# Reading an interface: a minibinder against the Phage XkdN-like protein

A methionine, long, flexible and oily, sits among the helices of the Phage XkdN-like protein from Bacillota, in a site that mixes nonpolar side chains with many charged ones. We follow a 74-residue helical minibinder as it is mutated against this site.

Target sequence: MAKQATLADIIAKRKQGKMDKLQVKSYYSETLDMGIEIRKIPLGQYMDIVENLEEENSINGMNKLIYECCPLFREDAKEAMEVYEVAEPTDLPSAVLEDQLNEMKDIVEIINSFYGIDKIDSEIKN

Starting binder: MKFLKRLRKNLKNFSKDEIFDFIEFFFFNLSLAIYLKLRKARESGEDTSEVKEKVKEKFREFREEAEEILEELN

Here is the predicted structure of the unmutated complex.
Amino acid sequence: MAKQATLADIIAKRKQGKMDKLQVKSYYSETLDMGIEIRKIPLGQYMDIVENLEEENSINGMNKLIYECCPLFREDAKEAMEVYEVAEPTDLPSAVLEDQLNEMKDIVEIINSFYGIDKIDSEIKN
Amino acid sequence: MKFLKRLRKNLKNFSKDEIFDFIEFFFFNLSLAIYLKLRKARESGEDTSEVKEKVKEKFREFREEAEEILEELN
């Protein structure tokens, strides 16, 4: 079904929630003993954040990406910031996940897979 | 704090396979971040020679940190 996209078609698919179904995944966190919902963000926002995955600020960039894609960290950020004693809401993911790098990596890989650029779902070379 | 340095401090928490996956993961995301920075510098008209020099330094640092991690696995 190779349909040429128009803006109206894109809007209609979003209104039907079909893009939300394709653009939402879940990650089970052993640290939290719960599922974390992960949502795709707009490509431009994703690209701006990925620039922060560079060497010097790589943890900060991962935190920001996870914060923006995971409603869990955003819904009650102010209350969570007090509980976890962080100064910025984008510091919540590493604090809440207790610096479990494997879980942060897993979540970022799921996020990257929305854009077809992660090795787990790597079809980029095709 | 750099991602690989934090990984090195927590090596006992991960299997060898997981550590290799972390190294590959960071390399992939570092490369993507560098690509976006280079593209942004070109679009803004910035001289890319300084960005290229920083890119060389970042890959050298990655190699050194990855080698230290691999040595610690032995």

All structures here are predictions, and every outcome is computed from their interfaces rather than measured. Each step mutates the parent sequence, the best design so far, and is compared with it. Mutated residues always belong to the binder, and the partners they touch belong to the target.

## Step 1: K2E/F25S/A33D

On the binder's second helix, F25 lies against target M62, K105, V108 and E109, and A33 against E51 and E54. Loop residue K2 grazes E55 and S58.

The combination is predicted to be severely damaging, with no reliable binding pose. Serine probably leaves the ring's space empty, while aspartate brings negative charge to target glutamates. Either could be responsible.

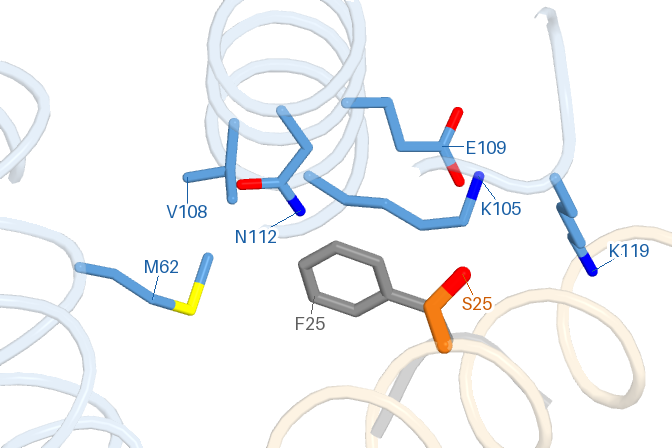
F25S, overlaid on the parent's pose near target M62, K105, V108 and E109, with the old side chain gray, the new one orange and target residues blue. These views use one predicted model apiece and draw its polar contacts as dashes; a bond that most other predictions lack is treated as absent in the text.

## Step 2: F25M/L30H/E65V

F25 changes again, along with L30, which rests on target E54, and E65, on the third helix with no lasting partner.

Prediction again finds severe damage and no trustworthy pose. Methionine is hydrophobic but may be a poor substitute for a flat, rigid ring, though the other mutations could share the blame.

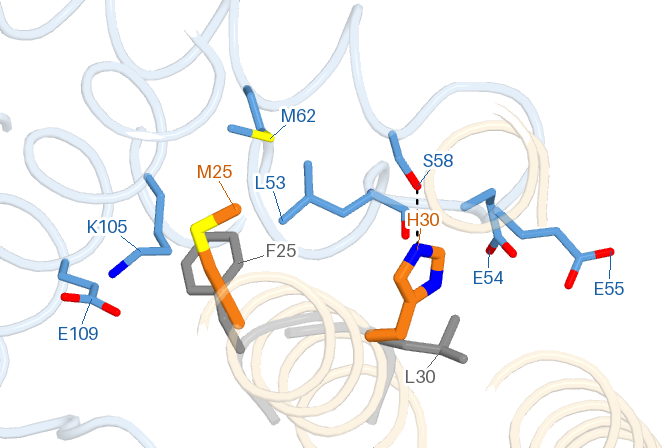
F25M and L30H, with target L53, E54, M62, K105 and E109.

## Step 3: L36I/K40R

Farther along the second helix, L36 contacts target M47, V50 and E51, and K40 forms a salt bridge with E51.

This pair is predicted to be strongly advantageous and becomes the parent sequence. I36 keeps leucine's partners, while R40 lies against M47 and bridges both D48 and E51. Arginine's broad charged group plausibly suits these neighboring acids. The pose also shifts, bringing binder F26 onto M62 and moving F3 from M62 to E54, so neither mutation can be credited alone.

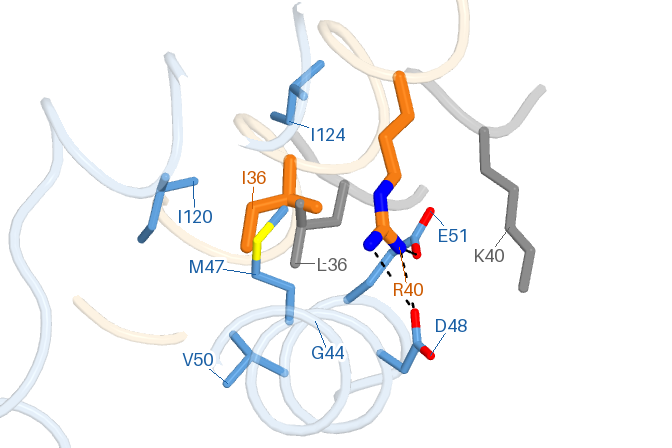
L36I and K40R, with target M47, D48, V50 and E51.

## Step 4: R6H/F28M/E65D

R6, on the first helix, leans on target I59 and L101 and pairs with D99. F28 now only brushes N112, and E65 remains free of steady contacts.

The change is predicted to be damaging. H6 retains only I59, and M28 just reaches I117. Histidine is shorter and mostly neutral, which likely explains the missing salt bridge.

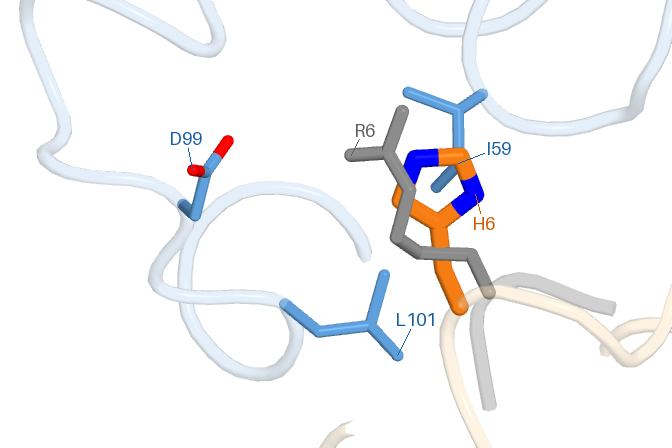
R6H, with target I59, D99 and L101.

## Step 5: L7F/D21P/K37D

L7 lightly touches target L101, D21 grazes K105, and K37 rests on E51.

Together these mutations are predicted to be very damaging, and the model cannot place the binder with confidence. Proline may disrupt the second helix, and aspartate at position 37 would face an acidic surface.

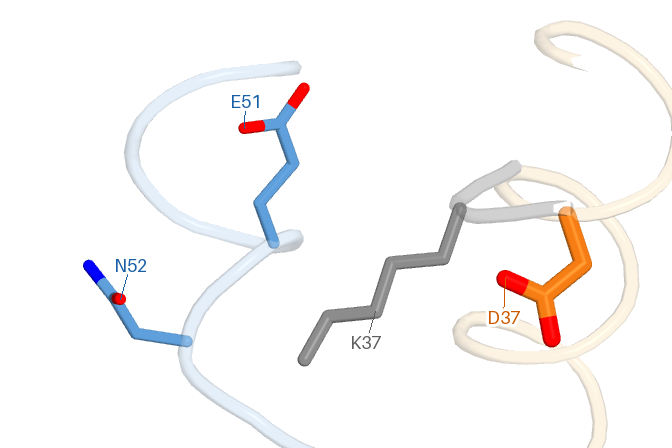
K37D, with target E51 and N52.

## Step 6: F3L/R6G/R39M

Loop residue F3 contacts target E54, R6 engages I59, L101 and D99, and R39 has no regular partner.

The predicted effect is damaging. L3 keeps E54 and M39 reaches M47, but G6 only skims the target. Binder N10 and F28 gain contacts with L101 and I120, apparently without compensating. As in step 4, losing arginine's reach and charge at position 6 is a plausible cause.

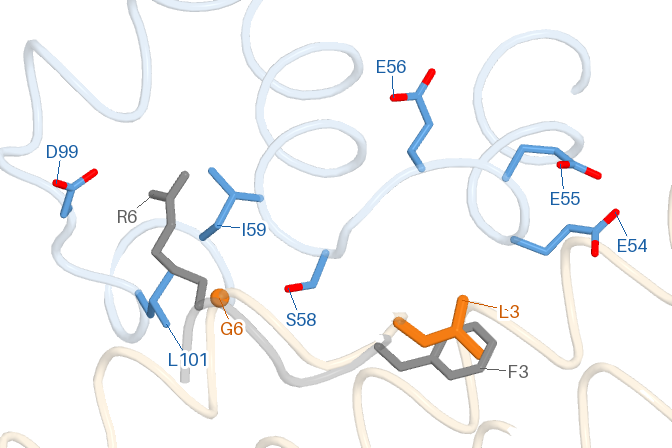
F3L and R6G, with target E54, I59, D99 and L101.

## Step 7: F25P/A33Q/K58Q

F25 still covers target M62, K105, V108 and E109. A33 sits against E51, and binder K58, on the third helix, just reaches E54.

This variant is predicted to be severely damaging, with no dependable pose. Proline removes both the ring and a helical hydrogen bond, and glutamine may crowd the space alanine occupied.

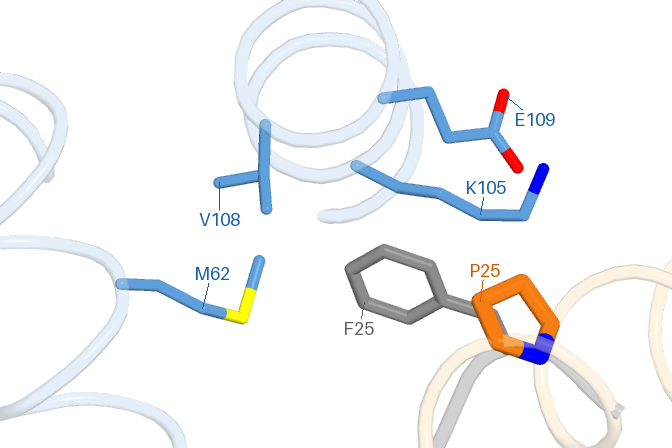
F25P, overlaid on the parent's pose near target M62, K105, V108 and E109.

## Step 8: N10M/F14N/F28R

N10, on the first helix, grazes target L101, and F14, in the following loop, rests on it. F28 makes only slight contact with N112.

The set is predicted to be highly advantageous and is carried forward. M10 spans I59, D99 and L101. N14 still touches L101 and hydrogen-bonds to the backbone of D99 and L101, while R28 forms a salt bridge with E109. Elsewhere, binder F3 gains a backbone-to-backbone bond with target S58, and R6 trades D99 and L101 for N57 and N60.

The likely lesson is placement: a nonpolar chain covers the nonpolar patch, and an amide meets exposed backbone. The individual contributions remain unseparated.

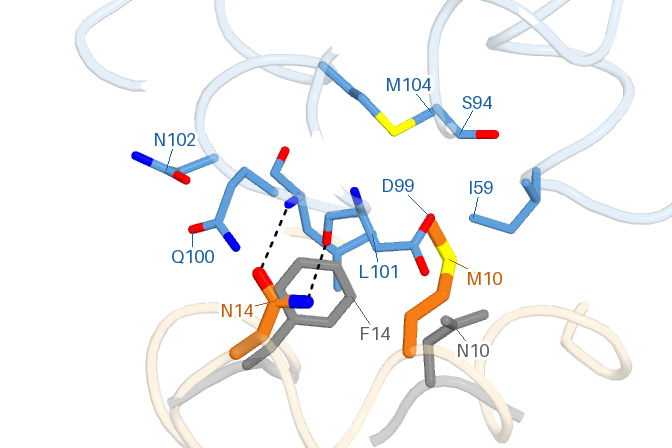
F14N and N10M, with the old binder overlaid on the new pose near target I59, D99 and L101.

## Step 9: K2Y/F26L

K2 brushes target N57, while F26, on the second helix, lies across L53, S58 and M62.

Here the prediction is strongly damaging. Y2 gains a backbone hydrogen bond to N57, but L26 loses L53, and binder F3 loses E54 and a bond to S58. Leucine may be too small to span the surface the ring covered, or tyrosine may displace the loop.

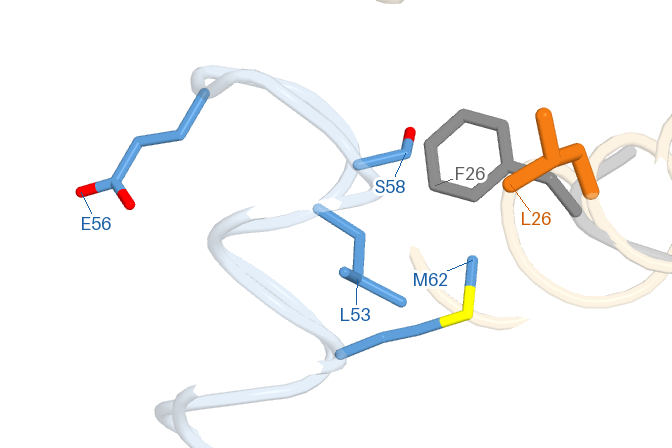
F26L, with target L53, S58 and M62.

## Step 10: L38I/K54R

Neither L38, on the binder's second helix, nor K54, on its third, touches the target consistently.

These conservative mutations are predicted to be very damaging. The new residues also lack steady partners, so their contacts do not explain the result. Binder F3 loses its hold on target E54 and S58, hinting at an indirect effect on the pose.

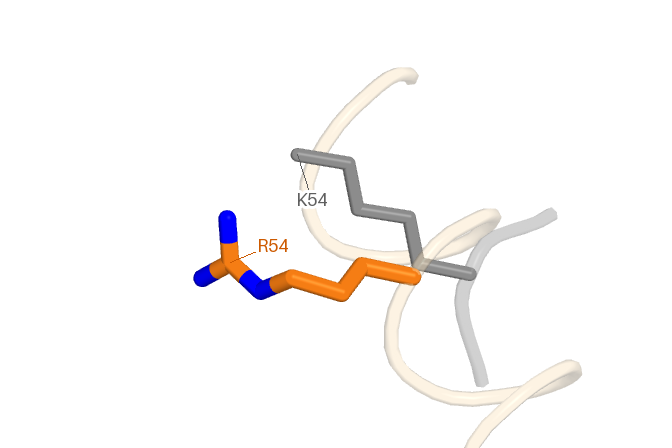
Binder mutation K54R, with no target residue near enough to draw.

## Step 11: L7V/E18D/D21E

L7 now contacts target L101. Near the start of the second helix, E18 rests on N102 and D21 grazes K105.

The trio is predicted to be advantageous and becomes the parent sequence. V7 moves to I59, D18 keeps N102, and E21 lies against K105. Binder K2 gains a hydrogen bond to the backbone of E54, while R28 loses its salt bridge and N13 its contacts with E98 and D99. Better-matched side-chain lengths may account for the gain.

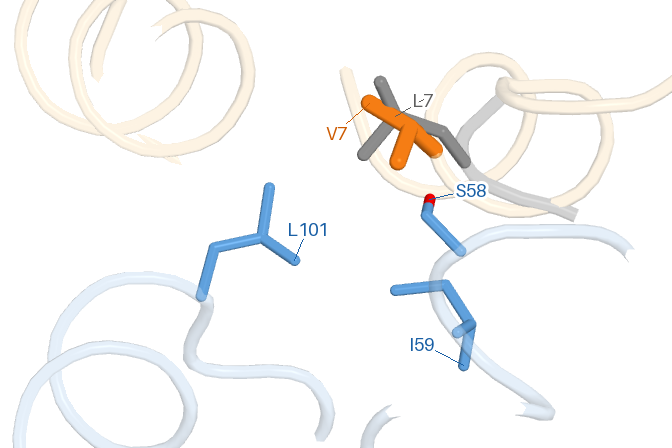
L7V, with target S58, I59 and L101.

## Step 12: V7S/E21Q

V7 sits against target I59, and E21 against K105.

Changing both is predicted to be severely damaging. S7 has no lasting contact, Q21 only skims K105, and binder K2 and F3 lose bonds to E54 and S58. The R28 salt bridge returns without rescuing the design. Losing a nonpolar partner for I59, or a negative charge near K105, could each matter.

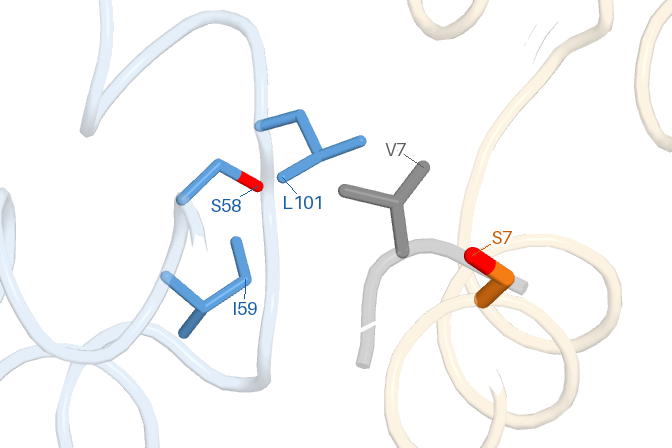
V7S, with target S58, I59 and L101.

## Step 13: F3E/E21A/L32I

F3 rests on target E54 and bonds through its backbone to S58. E21 contacts K105, and L32, midway along the second helix, contacts V50.

The outcome is predicted to be strongly damaging. I32 keeps V50, but A21 hardly reaches K105, and E3 contacts only N57. Binder V7 also loses I59. A glutamate beside the target's acidic stretch may push the loop out of position.

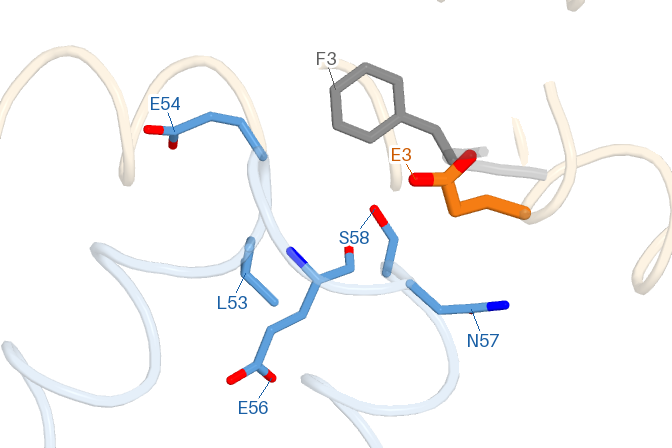
F3E, with target E54, E56, N57 and S58.

## Step 14: R6K/F25L/I36L

R6 now touches target N57 and I59, hydrogen-bonds to N60 and pairs with D91. F25 holds its patch around M62, and I36 contacts M47, V50 and E51.

Though chemically mild, the mutations are predicted to be severely damaging, leaving no credible pose. Leucine at position 36 supported a pose in the starting design, so suspicion falls more on the lost ring and on lysine's narrower hydrogen-bonding ability.

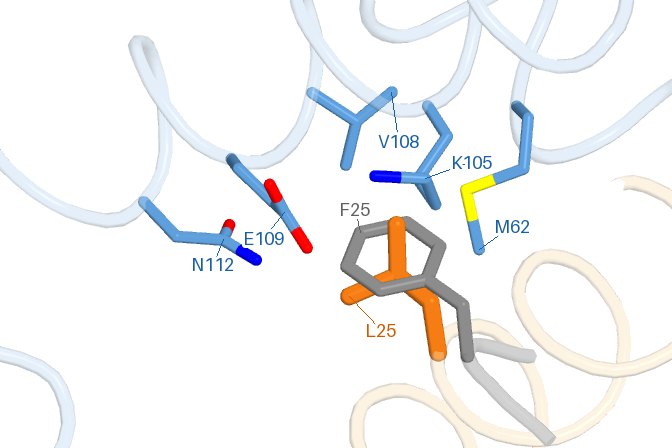
F25L, with target M62, K105, V108 and E109.

## Step 15: A33L/R40H

A33 lies close to target V50 and E51. R40 touches M47 and I124 and forms salt bridges with D48 and E51.

This pair is predicted to be very damaging, and no pose is well supported. Leucine may overfill a tight space, while histidine probably cannot reproduce arginine's charge pairing.

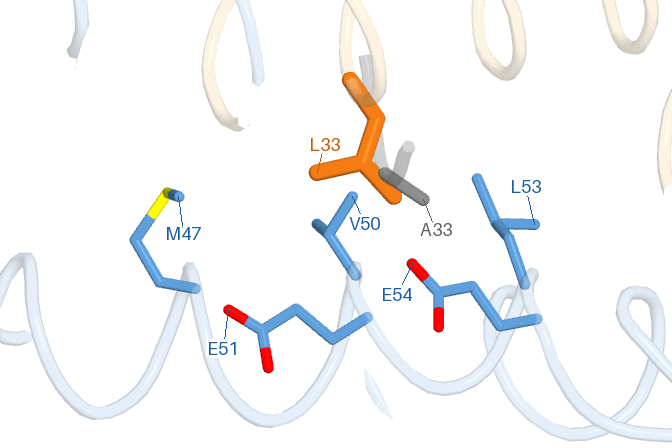
A33L, with target M47, V50, E51 and E54.

## Step 16: K2L/M10V

K2 hydrogen-bonds to the backbone of target E54, and M10 covers I59, D99 and L101.

The change is predicted to be tolerated, scoring about level with the parent sequence, which is retained. L2 only brushes N57, V10 keeps D99 and L101, and both V10 and binder F22 lack contact with I59. The K2 bond seems dispensable, and a smaller nonpolar residue appears sufficient at position 10.

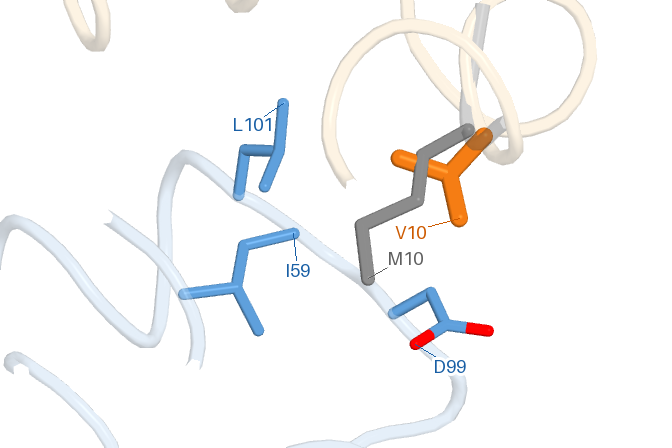
M10V, with target I59, D99 and L101.

## Step 17: V7E/F22L

V7 contacts target I59, and F22, on the second helix, spreads over S58, I59, M62 and L101.

Severe damage is predicted. E7 touches and hydrogen-bonds to S58 and I59, but L22 keeps only L101 while picking up K105, and binder F3 loses its bonds to S58. New hydrogen bonds apparently cannot repay the lost aromatic coverage and the disturbed loop.

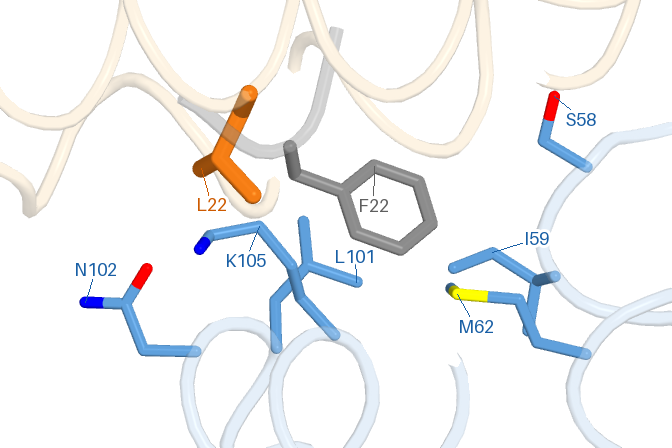
F22L, with target S58, I59, M62, L101 and K105.

## Step 18: N14M/L30F/E43D

N14 bonds to the backbone of target D99 and L101, and L30 rests on E54. E43, late in the second helix, reaches I124 and K125.

The combination is predicted to be strongly damaging. F30 keeps E54 and M14 keeps L101, but methionine cannot make the amide's hydrogen bonds. The shorter D43 loses its partners, and binder R6 loses D91. These polar losses probably outweigh the contacts F3 and F22 gain.

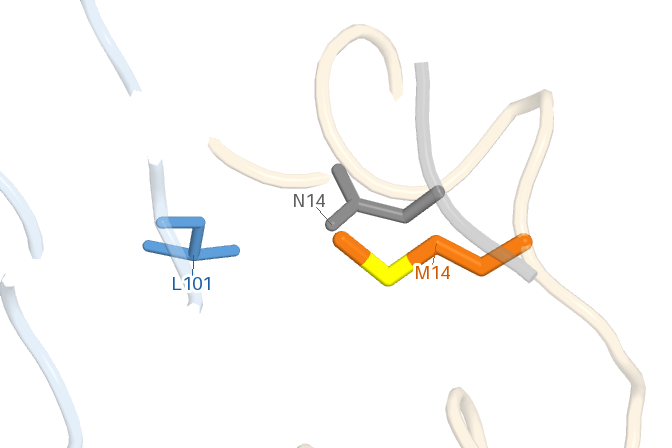
N14M, with the old binder overlaid on the new pose near target L101.

## What this target wants from a binder

The best design comes from step 11 and combines L36I/K40R, N10M/F14N/F28R and L7V/E18D/D21E. It is predicted to be far better than the starting binder, with a confidently modelled interface.

Final binder: MKFLKRVRKMLKNNSKDDIFEFIEFFFRNLSLAIYIKLRRARESGEDTSEVKEKVKEKFREFREEAEEILEELN

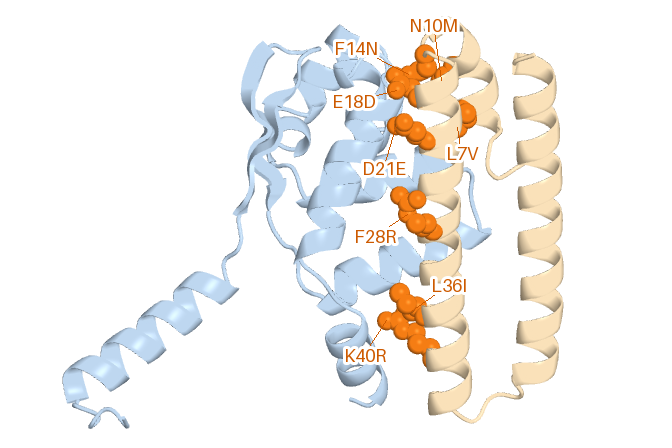
The final complex, with the target pale blue, the binder pale orange and the side chains that differ from the start as orange spheres.

Because mutations came in groups, each preference is an inference. The predictions favor an aromatic center, with binder F22, F25 and F26 gathered around target M62. Every variant replacing F25 lost its pose. Beside this center, they favor modest nonpolar residues at binder positions 7 and 10, facing I59 and L101, and a small A33 with I36 against V50 and E51.

Around these, the predictions favor polar side chains with the reach to meet specific partners: binder R40 for D48 and E51, R6 for N60 and D91, N14 for the backbone of D99 and L101, and E21 near K105. They also favor keeping the F3 loop seated against target S58.

They disfavor shrinking the central rings, enlarging position 33, putting proline in the second helix, and placing acids opposite E51 and E54. Even conservative mutations away from the interface can be predicted to be damaging, so the whole pose needs checking after any change.